User: The target is the I78 family peptidase inhibitor from Sphingomonas, and the binder is a nanobody. Both are numbered straight along the chains below.
Target sequence: MMKAFPLVALTLLACAPQPPLPGPAGKACSTARLGKLTGKVATVGLANEALKRSGATTSRAIGPGDAVTMDYRADRLNIHLDAKGNVDHFTCG
Starting nanobody: QVQLVESGGGLVQVGGSLRLSCVVSGSIPGFIGMGWYRQAPGKRREMVADIFSPDNPDYAGSVKGRFTISRDNAKKTSYLQMNNVKPEDTGVYYCRLLSRRFYWGQGTQVTVSS

Structure prediction before any mutation:
């Protein structure tokens, strides 16, 4: 007398390519790969490239004379622009 | 050529709400982002809220959870919804546009009274 086993439908999740992890553990934003972007005109394309290279999840533009002592966010890229809209430098926070 | 016009400022009681609008006119090559800044007398202009690329709002810690920035790209308009206002929210509120350079509006006064 054979016991009927319920057929368990095993949903095989196809392995989608995993996105690369951000940089080393504990590091959500880095400026190390951003040097080539300084001096360029800020555009949506530049901001997206800077975000990608930095590993940050969000960005903001900081203009001349803006306060830079705002709340710290480890996952945020700060894009410091001059008055003409060119990239002056980058910071994380 | 490019002009930013704020509206919606005025007197509001503590705990009340106010909605600011900023309409951009003129040709805007390379539009990147919009934000709201404020300045109280004798203080530096500070960021209140900003939408930049990617389209993810950023807020000053003092307003997070009370203020909401949004924009309507079809109308070239940014909004700042100010809820549960406090006396420290008093100041002149400026719209800022980043499009190849920074553009500023004239400012609109917000006064929070008890």
């Amino acid at each position: 007398m054979m016991k009927a086993f319920p057929l368990v439908a095993l949903t095989l999740l196809a392995c989608a390519p995993q996105p690369p992890l951000p940089g080393p553990a504990g590091k959500a934003c880095s400026t190390a790969r951003l040097g080539k972007l300084t001096g360029k005109v800020a555009t949506v394309g530049l901001a997206n490239e800077a975000l990608k290279r930095s590993g940050a999840t969000t960005s903001r533009a900081i203009g001349p004379g803006d306060a830079v002592t705002m709340d710290y966010r480890a996952d945020r890229l700060n894009i410091h622009l001059d008055a003409k809209g060119n990239v002056d430098h980058f910071t994380c926070g | 050529q490019v002009q930013l016009v704020e509206s919606g400022g005025g007197l509001v009681q503590v705990g009340g709400s106010l909605r600011l609008s900023c309409v951009v006119s003129g040709s805007i090559p390379g539009f990147i982002g919009m934000g709201w800044y404020r300045q109280a007398p004798g203080k530096r202009r500070e960021m209140v809220a900003d939408i930049f690329s990617p389209d993810n709002p950023d807020y000053a810690g003092s307003v997070k959870g009370r203020f909401t920035i949004s924009r309507d790209n079809a109308k070239k308009t940014s909004y700042l919804q100010m809820n549960n206002v406090k006396p420290e929210d008093t100041g002149v509120y400026y719209c800022r546009l980043l499009s190849r350079r920074f553009y500023w509006g004239q400012g609109t006064q917000v006064t929070v009274s008890s």
The structures here are computed, and whether each change helps or hurts binding is likewise a computational prediction that no experiment has confirmed. I'm deciding whether to order the I32V mutant. Ile32 is in CDR1 and packs on the target's Ala42 and Thr43. Does the mutant bind better or worse than the starting design?

Advisor: Better; binding is predicted to improve, so Val32 joins the working design. Val32 still packs on Thr43 but no longer on Ala42. The contact list gets shorter, so it doesn't explain the gain; a slightly smaller side chain may simply fit more easily here.

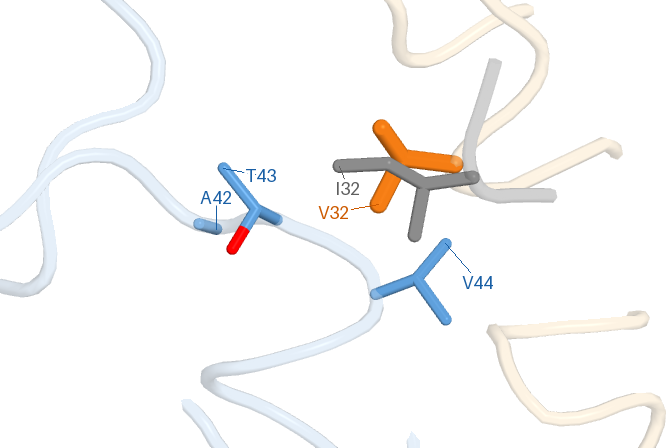
Close-up of I32V, with the old side chain in gray, the new one in orange and the target's Ala42, Thr43 and Val44 in blue. Throughout, dashed lines are the polar contacts of just the one model drawn; the description keeps to bonds found in a majority of the models.

User: Tell me whether D50S/R100Y leaves the nanobody binding better or worse than the working design. Asp50, in CDR2, lightly touches the target's Arg60 and Ala61. Arg100, in CDR3, grazes Val41, Lys84 and Gly85.

Advisor: Worse, by the prediction, and the working design stays as it was. The model finds no dependable placement for this mutant, so there are no new contacts to read. Serine gives up a negative charge close to the positive Arg60, which may hurt, but the pair can't show which change matters more.

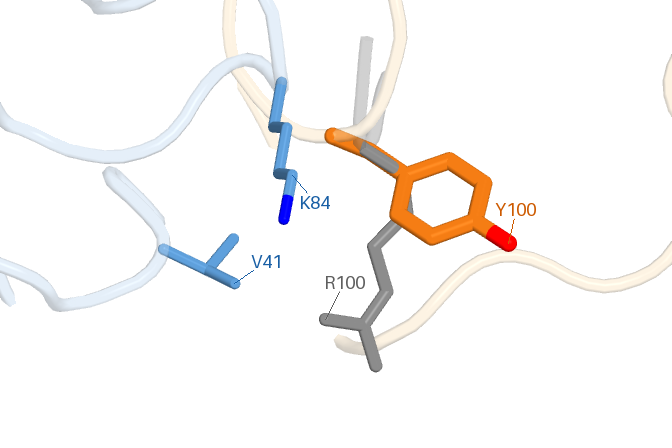
Close-up of R100Y, with the target's Val41 and Lys84.

User: Would R100Q on its own disrupt binding? It replaces the same Arg100, with its light contacts to Val41, Lys84 and Gly85.

Advisor: Yes, binding is predicted to be disrupted, and Arg100 stays. The mutant's pose is too uncertain to show what Gln100 would touch. Glutamine is polar but uncharged, and the slight contacts of the old arginine don't explain why losing it costs anything.

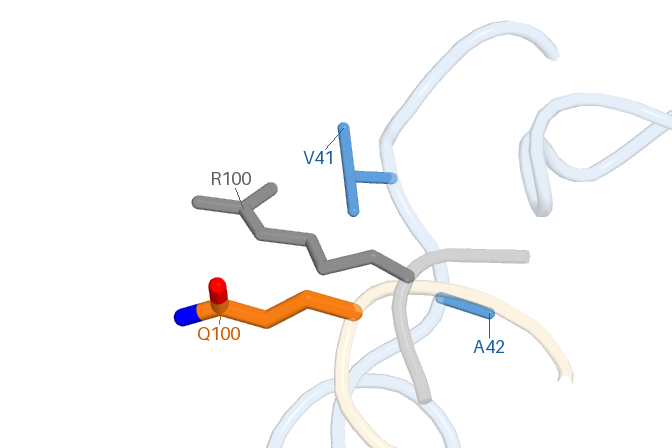
Close-up of R100Q, with the target's Val41 and Ala42.

User: I'm considering the R101A/F102H mutant, both changes in CDR3. Arg101 brushes Ala83, Lys84 and Gly85 of the target, while Phe102 packs on Gly63, Pro64 and Leu81. Better or worse than the working design?

Advisor: Much worse; a large drop in binding is predicted, and neither change is kept. No trustworthy arrangement comes out for the mutant. Histidine is more polar than phenylalanine, so it may be a poorer partner for Pro64 and Leu81, though the loss can't be pinned on either change alone.

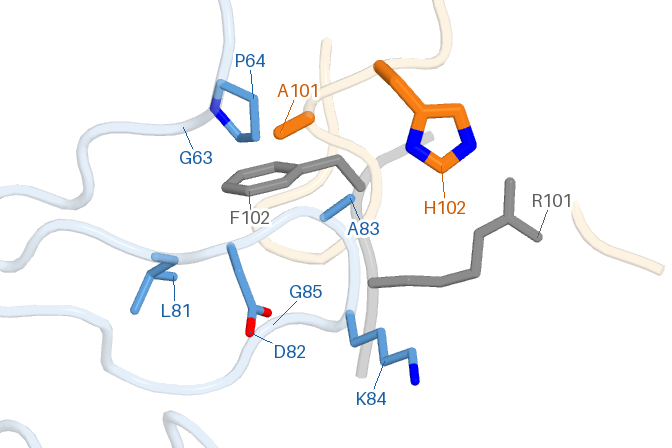
R101A/F102H laid onto the earlier design's pose, with the target's Gly63, Pro64, Leu81, Asp82, Ala83, Lys84 and Gly85.

User: Tell me whether G33V leaves binding better or worse. Gly33 is in CDR1 and has no lasting contact with the target.

Advisor: Far worse, according to the prediction, so Gly33 remains. The interface can't be modelled with confidence, and Val33 has no contacts I can report. Valine adds bulk where glycine has no side chain, and the loop may not have room for it in this version of the design.

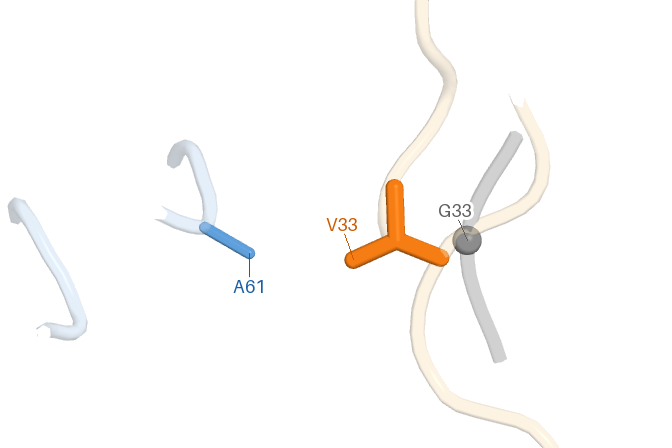
Close-up of G33V, with the target's Ala61.

User: Would R100G disrupt binding? That takes Arg100, still only skimming Val41, Lys84 and Gly85, down to no side chain at all.

Advisor: Yes, disruption is predicted, and the arginine stays. Again the predicted pose is unreliable. Glycine removes the side chain's light contacts and makes the loop more flexible, either of which could contribute.

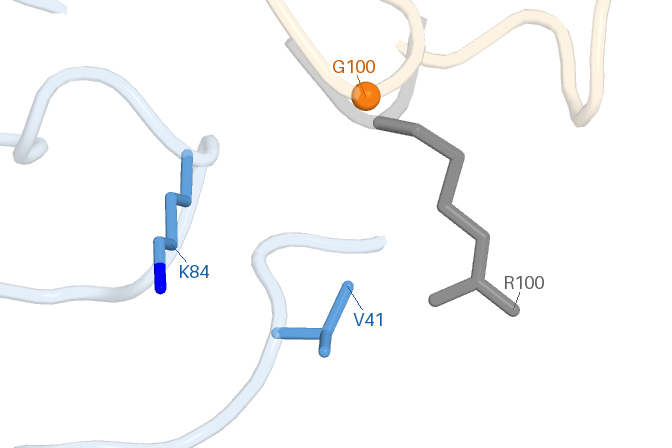
Close-up of R100G, with the target's Val41 and Lys84.

User: What about the V32F mutant? Val32, the CDR1 residue already carried forward, packs on Thr43. Does phenylalanine there bind better or worse?

Advisor: Worse; binding is predicted to drop, and Val32 is kept. The model can't place the mutant firmly. Since trimming isoleucine to valine was favored here, a large aromatic ring is probably too bulky for this spot.

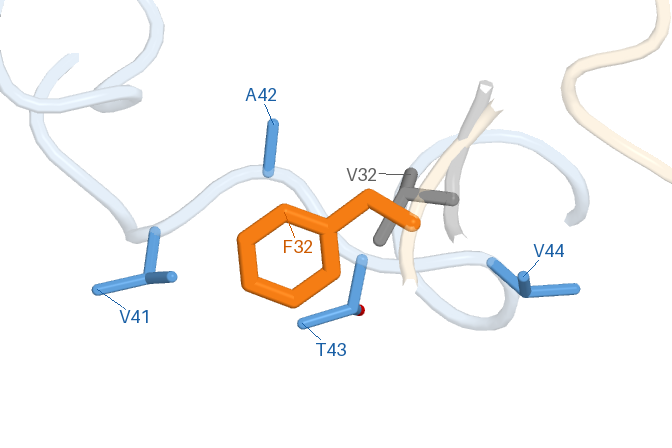
Close-up of V32F, with the target's Val41, Ala42, Thr43 and Val44.

User: Tell me how F52T compares with the working design. Phe52 is in CDR2 and packs on a broad patch of the target: Ala47, Ser59, Arg60, Ala61 and Ile79.

Advisor: Worse, as predicted, so Phe52 stays. No clear set of contacts emerges for Thr52. Threonine is much smaller and has no ring, so it likely can't cover the surface that phenylalanine covers.

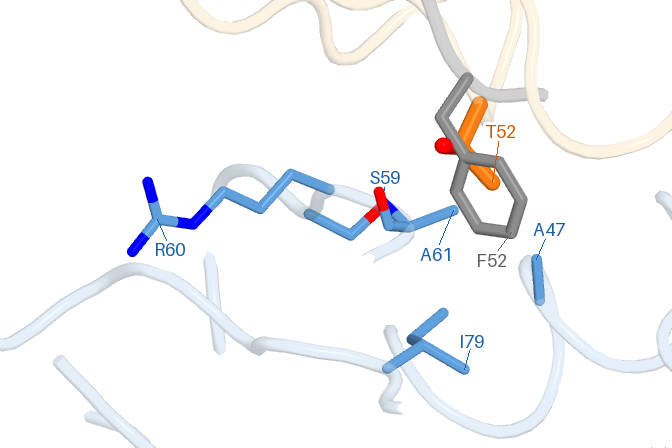
Close-up of F52T, with the target's Ala47, Ser59, Arg60, Ala61 and Ile79.

User: Would P57I/R100G disrupt binding? Pro57, in CDR2, has no steady contact with the target, and Arg100 has the same faint ones as before.

Advisor: No, it is predicted to enhance binding, and both changes are carried forward. Ile57 lightly touches Thr58, and Gly100 forms a backbone-to-backbone hydrogen bond with Gly85. Elsewhere, Asp50 now packs on Arg60 and hydrogen-bonds to the backbone of Ala61, and Asn56 hydrogen-bonds to Asn48, while Phe52 loses Ser59. R100G alone was unfavorable in this same background, so adding P57I appears to turn the result around; P57I by itself is untested.

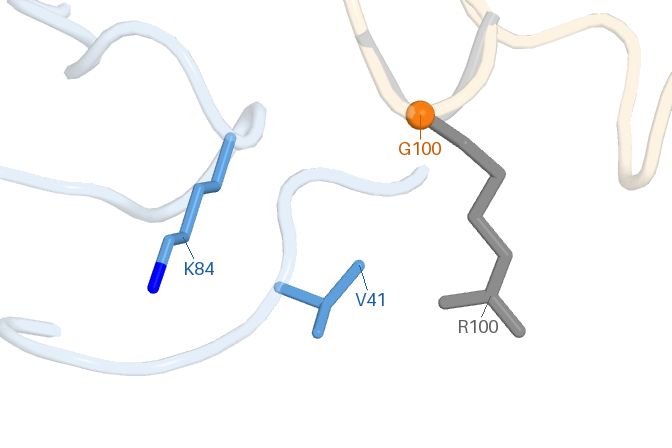
Close-up of R100G, with the target's Val41 and Lys84.

User: Next is the S53G/I57T mutant, both in CDR2. Ser53 hydrogen-bonds to the target's Asn48, and the new Ile57 lightly touches Thr58. Better or worse?

Advisor: Worse; weaker binding is predicted, and Ser53 and Ile57 both stay. Gly53 has no steady contact, while Thr57 lightly touches Thr58 and Ser59. Glycine has no side chain to replace serine's hydrogen bond, a plausible cost, but the two changes aren't separated.

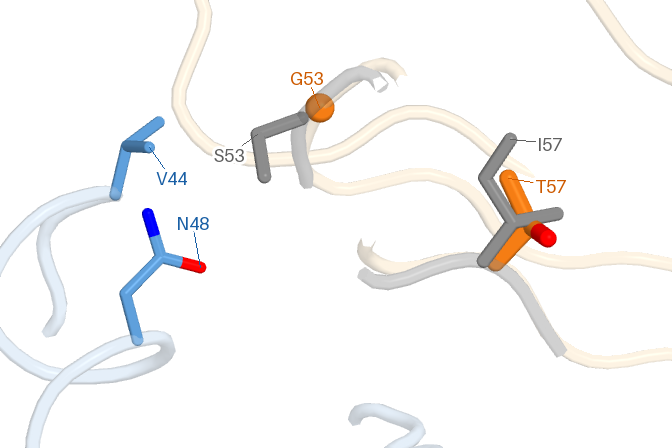
Close-up of S53G/I57T, with the target's Val44 and Asn48.

User: Tell me whether F52Y binds better or worse. Phe52 now packs on Ala47, Arg60, Ala61 and Ile79, and tyrosine would keep the ring.

Advisor: Far worse, the prediction says, and Phe52 stays again. The mutant's pose isn't dependable. The only addition is a polar hydroxyl, so this tightly packed patch seems to have little tolerance for one.

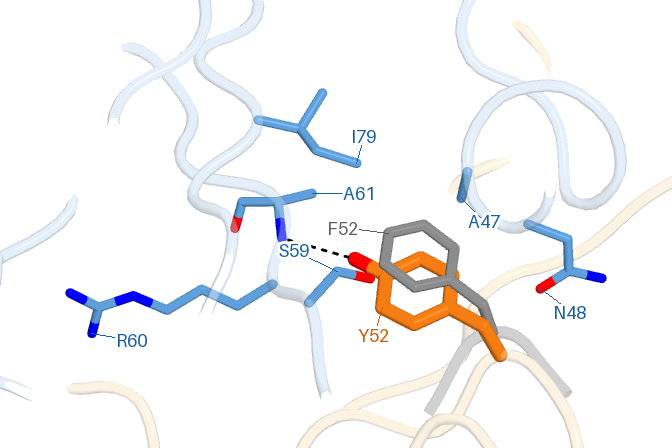
Close-up of F52Y, with the target's Ala47, Asn48, Ser59, Arg60, Ala61 and Ile79.

User: Would D55V/R96V disrupt binding? Asp55, in CDR2, slightly touches Leu51. Arg96, in CDR3, forms a salt bridge with the target's Asp66, hydrogen-bonds to the backbone of Ala61 and packs on Ala61.

Advisor: Yes, severely, by the prediction, and both original residues remain. There is no reliable new interface to describe. Valine can form neither a salt bridge nor a side-chain hydrogen bond, so losing Arg96 may well matter, though D55V came along with it.

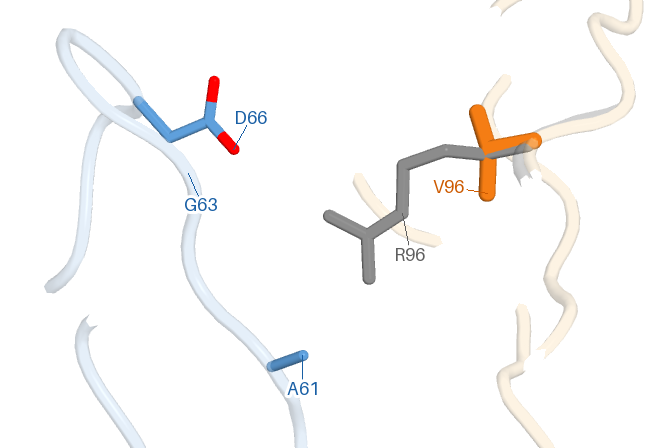
R96V laid onto the earlier design's pose, with the target's Ala61, Gly63 and Asp66.

User: I'm weighing the N56R mutant. Asn56, in CDR2, hydrogen-bonds to Asn48 and to both the side chain and backbone of Ser59, and packs on Leu51. Does arginine do better or worse?

Advisor: Much worse; binding is predicted to fall sharply, so Asn56 stays. The model can't settle where Arg56 goes. Arginine is longer and charged, and probably can't take over the close contacts of the compact, neutral asparagine.

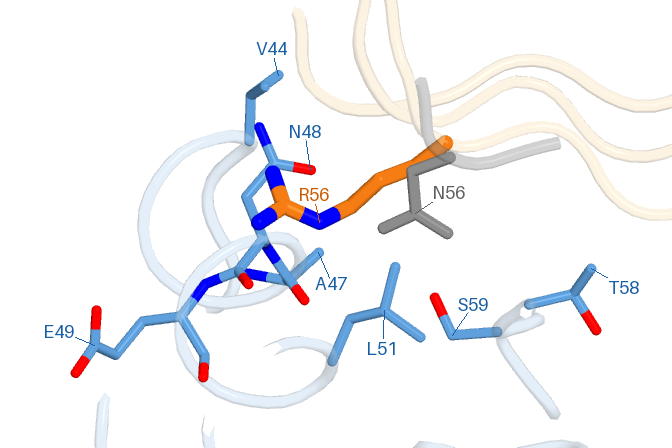
N56R laid onto the earlier design's pose, with the target's Val44, Ala47, Asn48, Glu49, Leu51, Thr58 and Ser59.

User: Tell me whether F31I leaves binding better or worse. Phe31 is in CDR1 and only grazes the target's Val44.

Advisor: Better, as predicted, and Ile31 joins the working design. It also only grazes Val44, so the contacts don't explain the improvement.

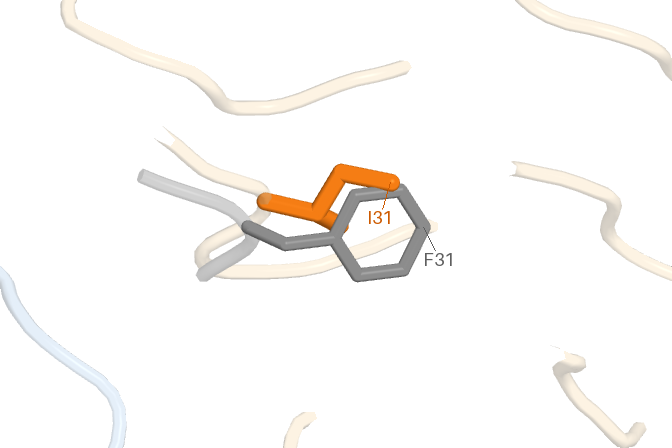
Close-up of F31I, where no target residue is close enough to be drawn.

User: Would L98F disrupt binding? Leu98 sits in CDR3 and packs on the target's Leu81.

Advisor: Yes, weaker binding is predicted, and Leu98 is kept. Yet Phe98 packs on Ala42, Leu81 and Gly85, and Val32 gains Val44. More contact without better predicted binding suggests the larger ring has a cost that this list doesn't show.

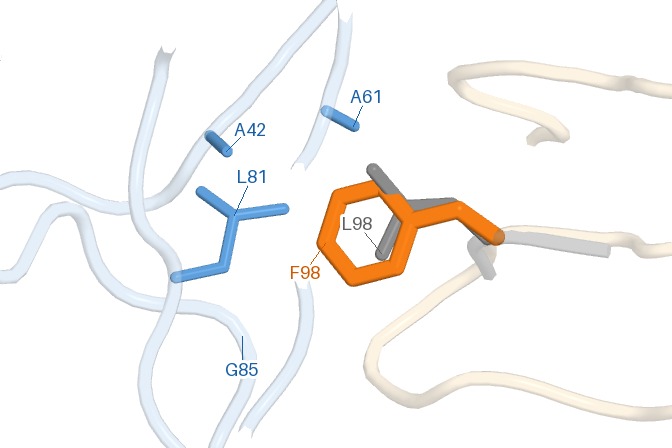
Close-up of L98F, with the target's Ala42, Ala61, Leu81 and Gly85.

User: Now the G33V/D55G mutant. Gly33 still has no steady target contact, and Asp55 lightly touches Leu51. Better or worse than the working design?

Advisor: Better; binding is predicted to improve, and both changes are carried forward. Val33 packs on Ala61, and Gly55 still lightly touches Leu51. Several contacts disappear: Leu98 with Leu81, Phe102 with Ala61, and the backbone bond between Gly100 and Gly85. Val33's nonpolar contact may help, but G33V failed earlier in a different background, and nothing here shows whether D55G or the other accepted changes make the difference.

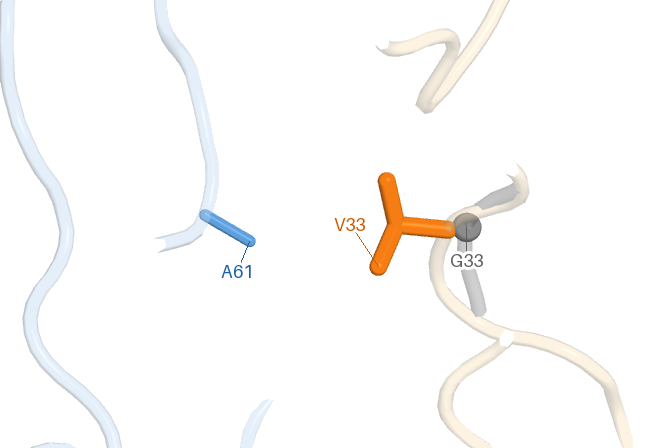
Close-up of G33V, with the target's Ala61.

User: Tell me how Y59R/F102N compares. Tyr59, in CDR2, lightly touches the target's Arg73 and Arg76, and Phe102, in CDR3, packs on Gly63, Pro64 and Leu81.

Advisor: Far worse, by the prediction, and neither is kept. The mutant has no well-defined pose. Arg59 would put a positive charge beside two others, and Asn102 would swap a nonpolar ring for a polar group; either could hurt, and the pair doesn't separate them.

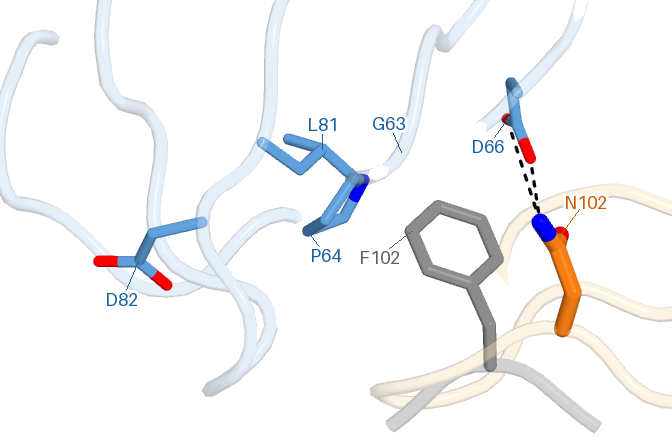
Close-up of F102N, with the target's Gly63, Pro64, Asp66, Leu81 and Asp82.

User: Would L98F disrupt binding in the present working design? Leu98 now only lightly touches Ala42, Leu81 and Gly85.

Advisor: No, it is predicted to enhance binding here, and Phe98 is carried forward. It packs on Leu81 and Gly85. Phe52 regains Ser59, Phe102 regains Ala61, and the backbone bond between Gly100 and Gly85 returns. The ring probably fills space that leucine was no longer filling after G33V/D55G.

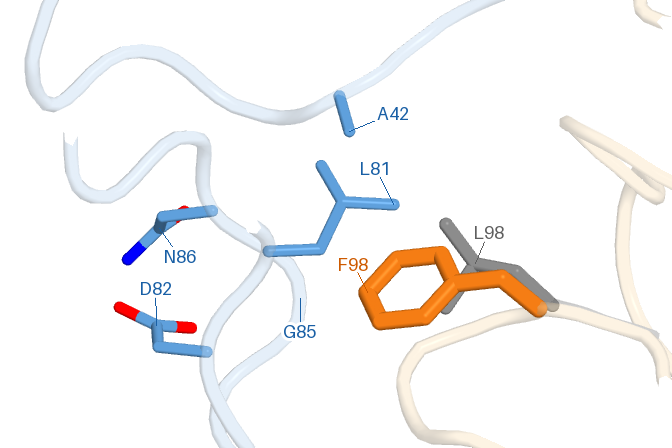
Close-up of L98F, with the target's Ala42, Leu81, Asp82, Gly85 and Asn86.

User: Which design comes out best overall, and what does it carry?

Advisor: The last working design, with F31I, I32V, G33V, D55G, P57I, L98F and R100G. It is predicted to bind far better than the start.
Final nanobody: QVQLVESGGGLVQVGGSLRLSCVVSGSIPGIVVMGWYRQAPGKRREMVADIFSPGNIDYAGSVKGRFTISRDNAKKTSYLQMNNVKPEDTGVYYCRLFSGRFYWGQGTQVTVSS

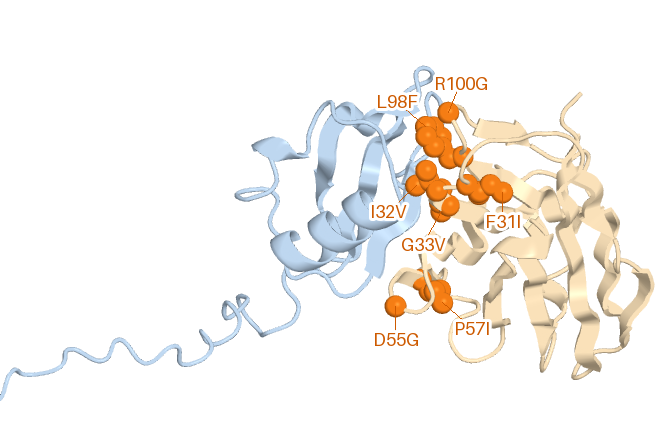
The whole final complex, with the target in pale blue, the nanobody in pale orange and the side chains that differ from the start as orange spheres.

User: So what does this target want from a binder?

Advisor: The predictions favor a nonpolar core with well-placed polar contacts around it. Position 52 needs phenylalanine, over Ala47, Arg60, Ala61 and Ile79; both threonine and tyrosine are disfavored. Phenylalanine also looks valuable at 102, against Pro64 and Leu81, though both polar replacements there came with a second change.

Keep Asn56 for its hydrogen bonds to Asn48 and Ser59. Ser53 and Arg96 look worth keeping too, the first for Asn48 and the second for Asp66 and the backbone of Ala61, but neither was tested alone. The target's Arg60, Arg73 and Arg76 make a positive patch that suits acids: in the final model, Asp50 meets Arg60 and Asp58 forms salt bridges with Arg73 and Arg76. Avoid adding positive charge there.

At 32, a small nonpolar valine is preferred to isoleucine or phenylalanine. Positions 33, 98 and 100 depend on their surroundings: Val33, Phe98 and Gly100 were each unfavorable in one background and part of an improvement in another. A change that fails once may therefore merit another try after its neighbors change.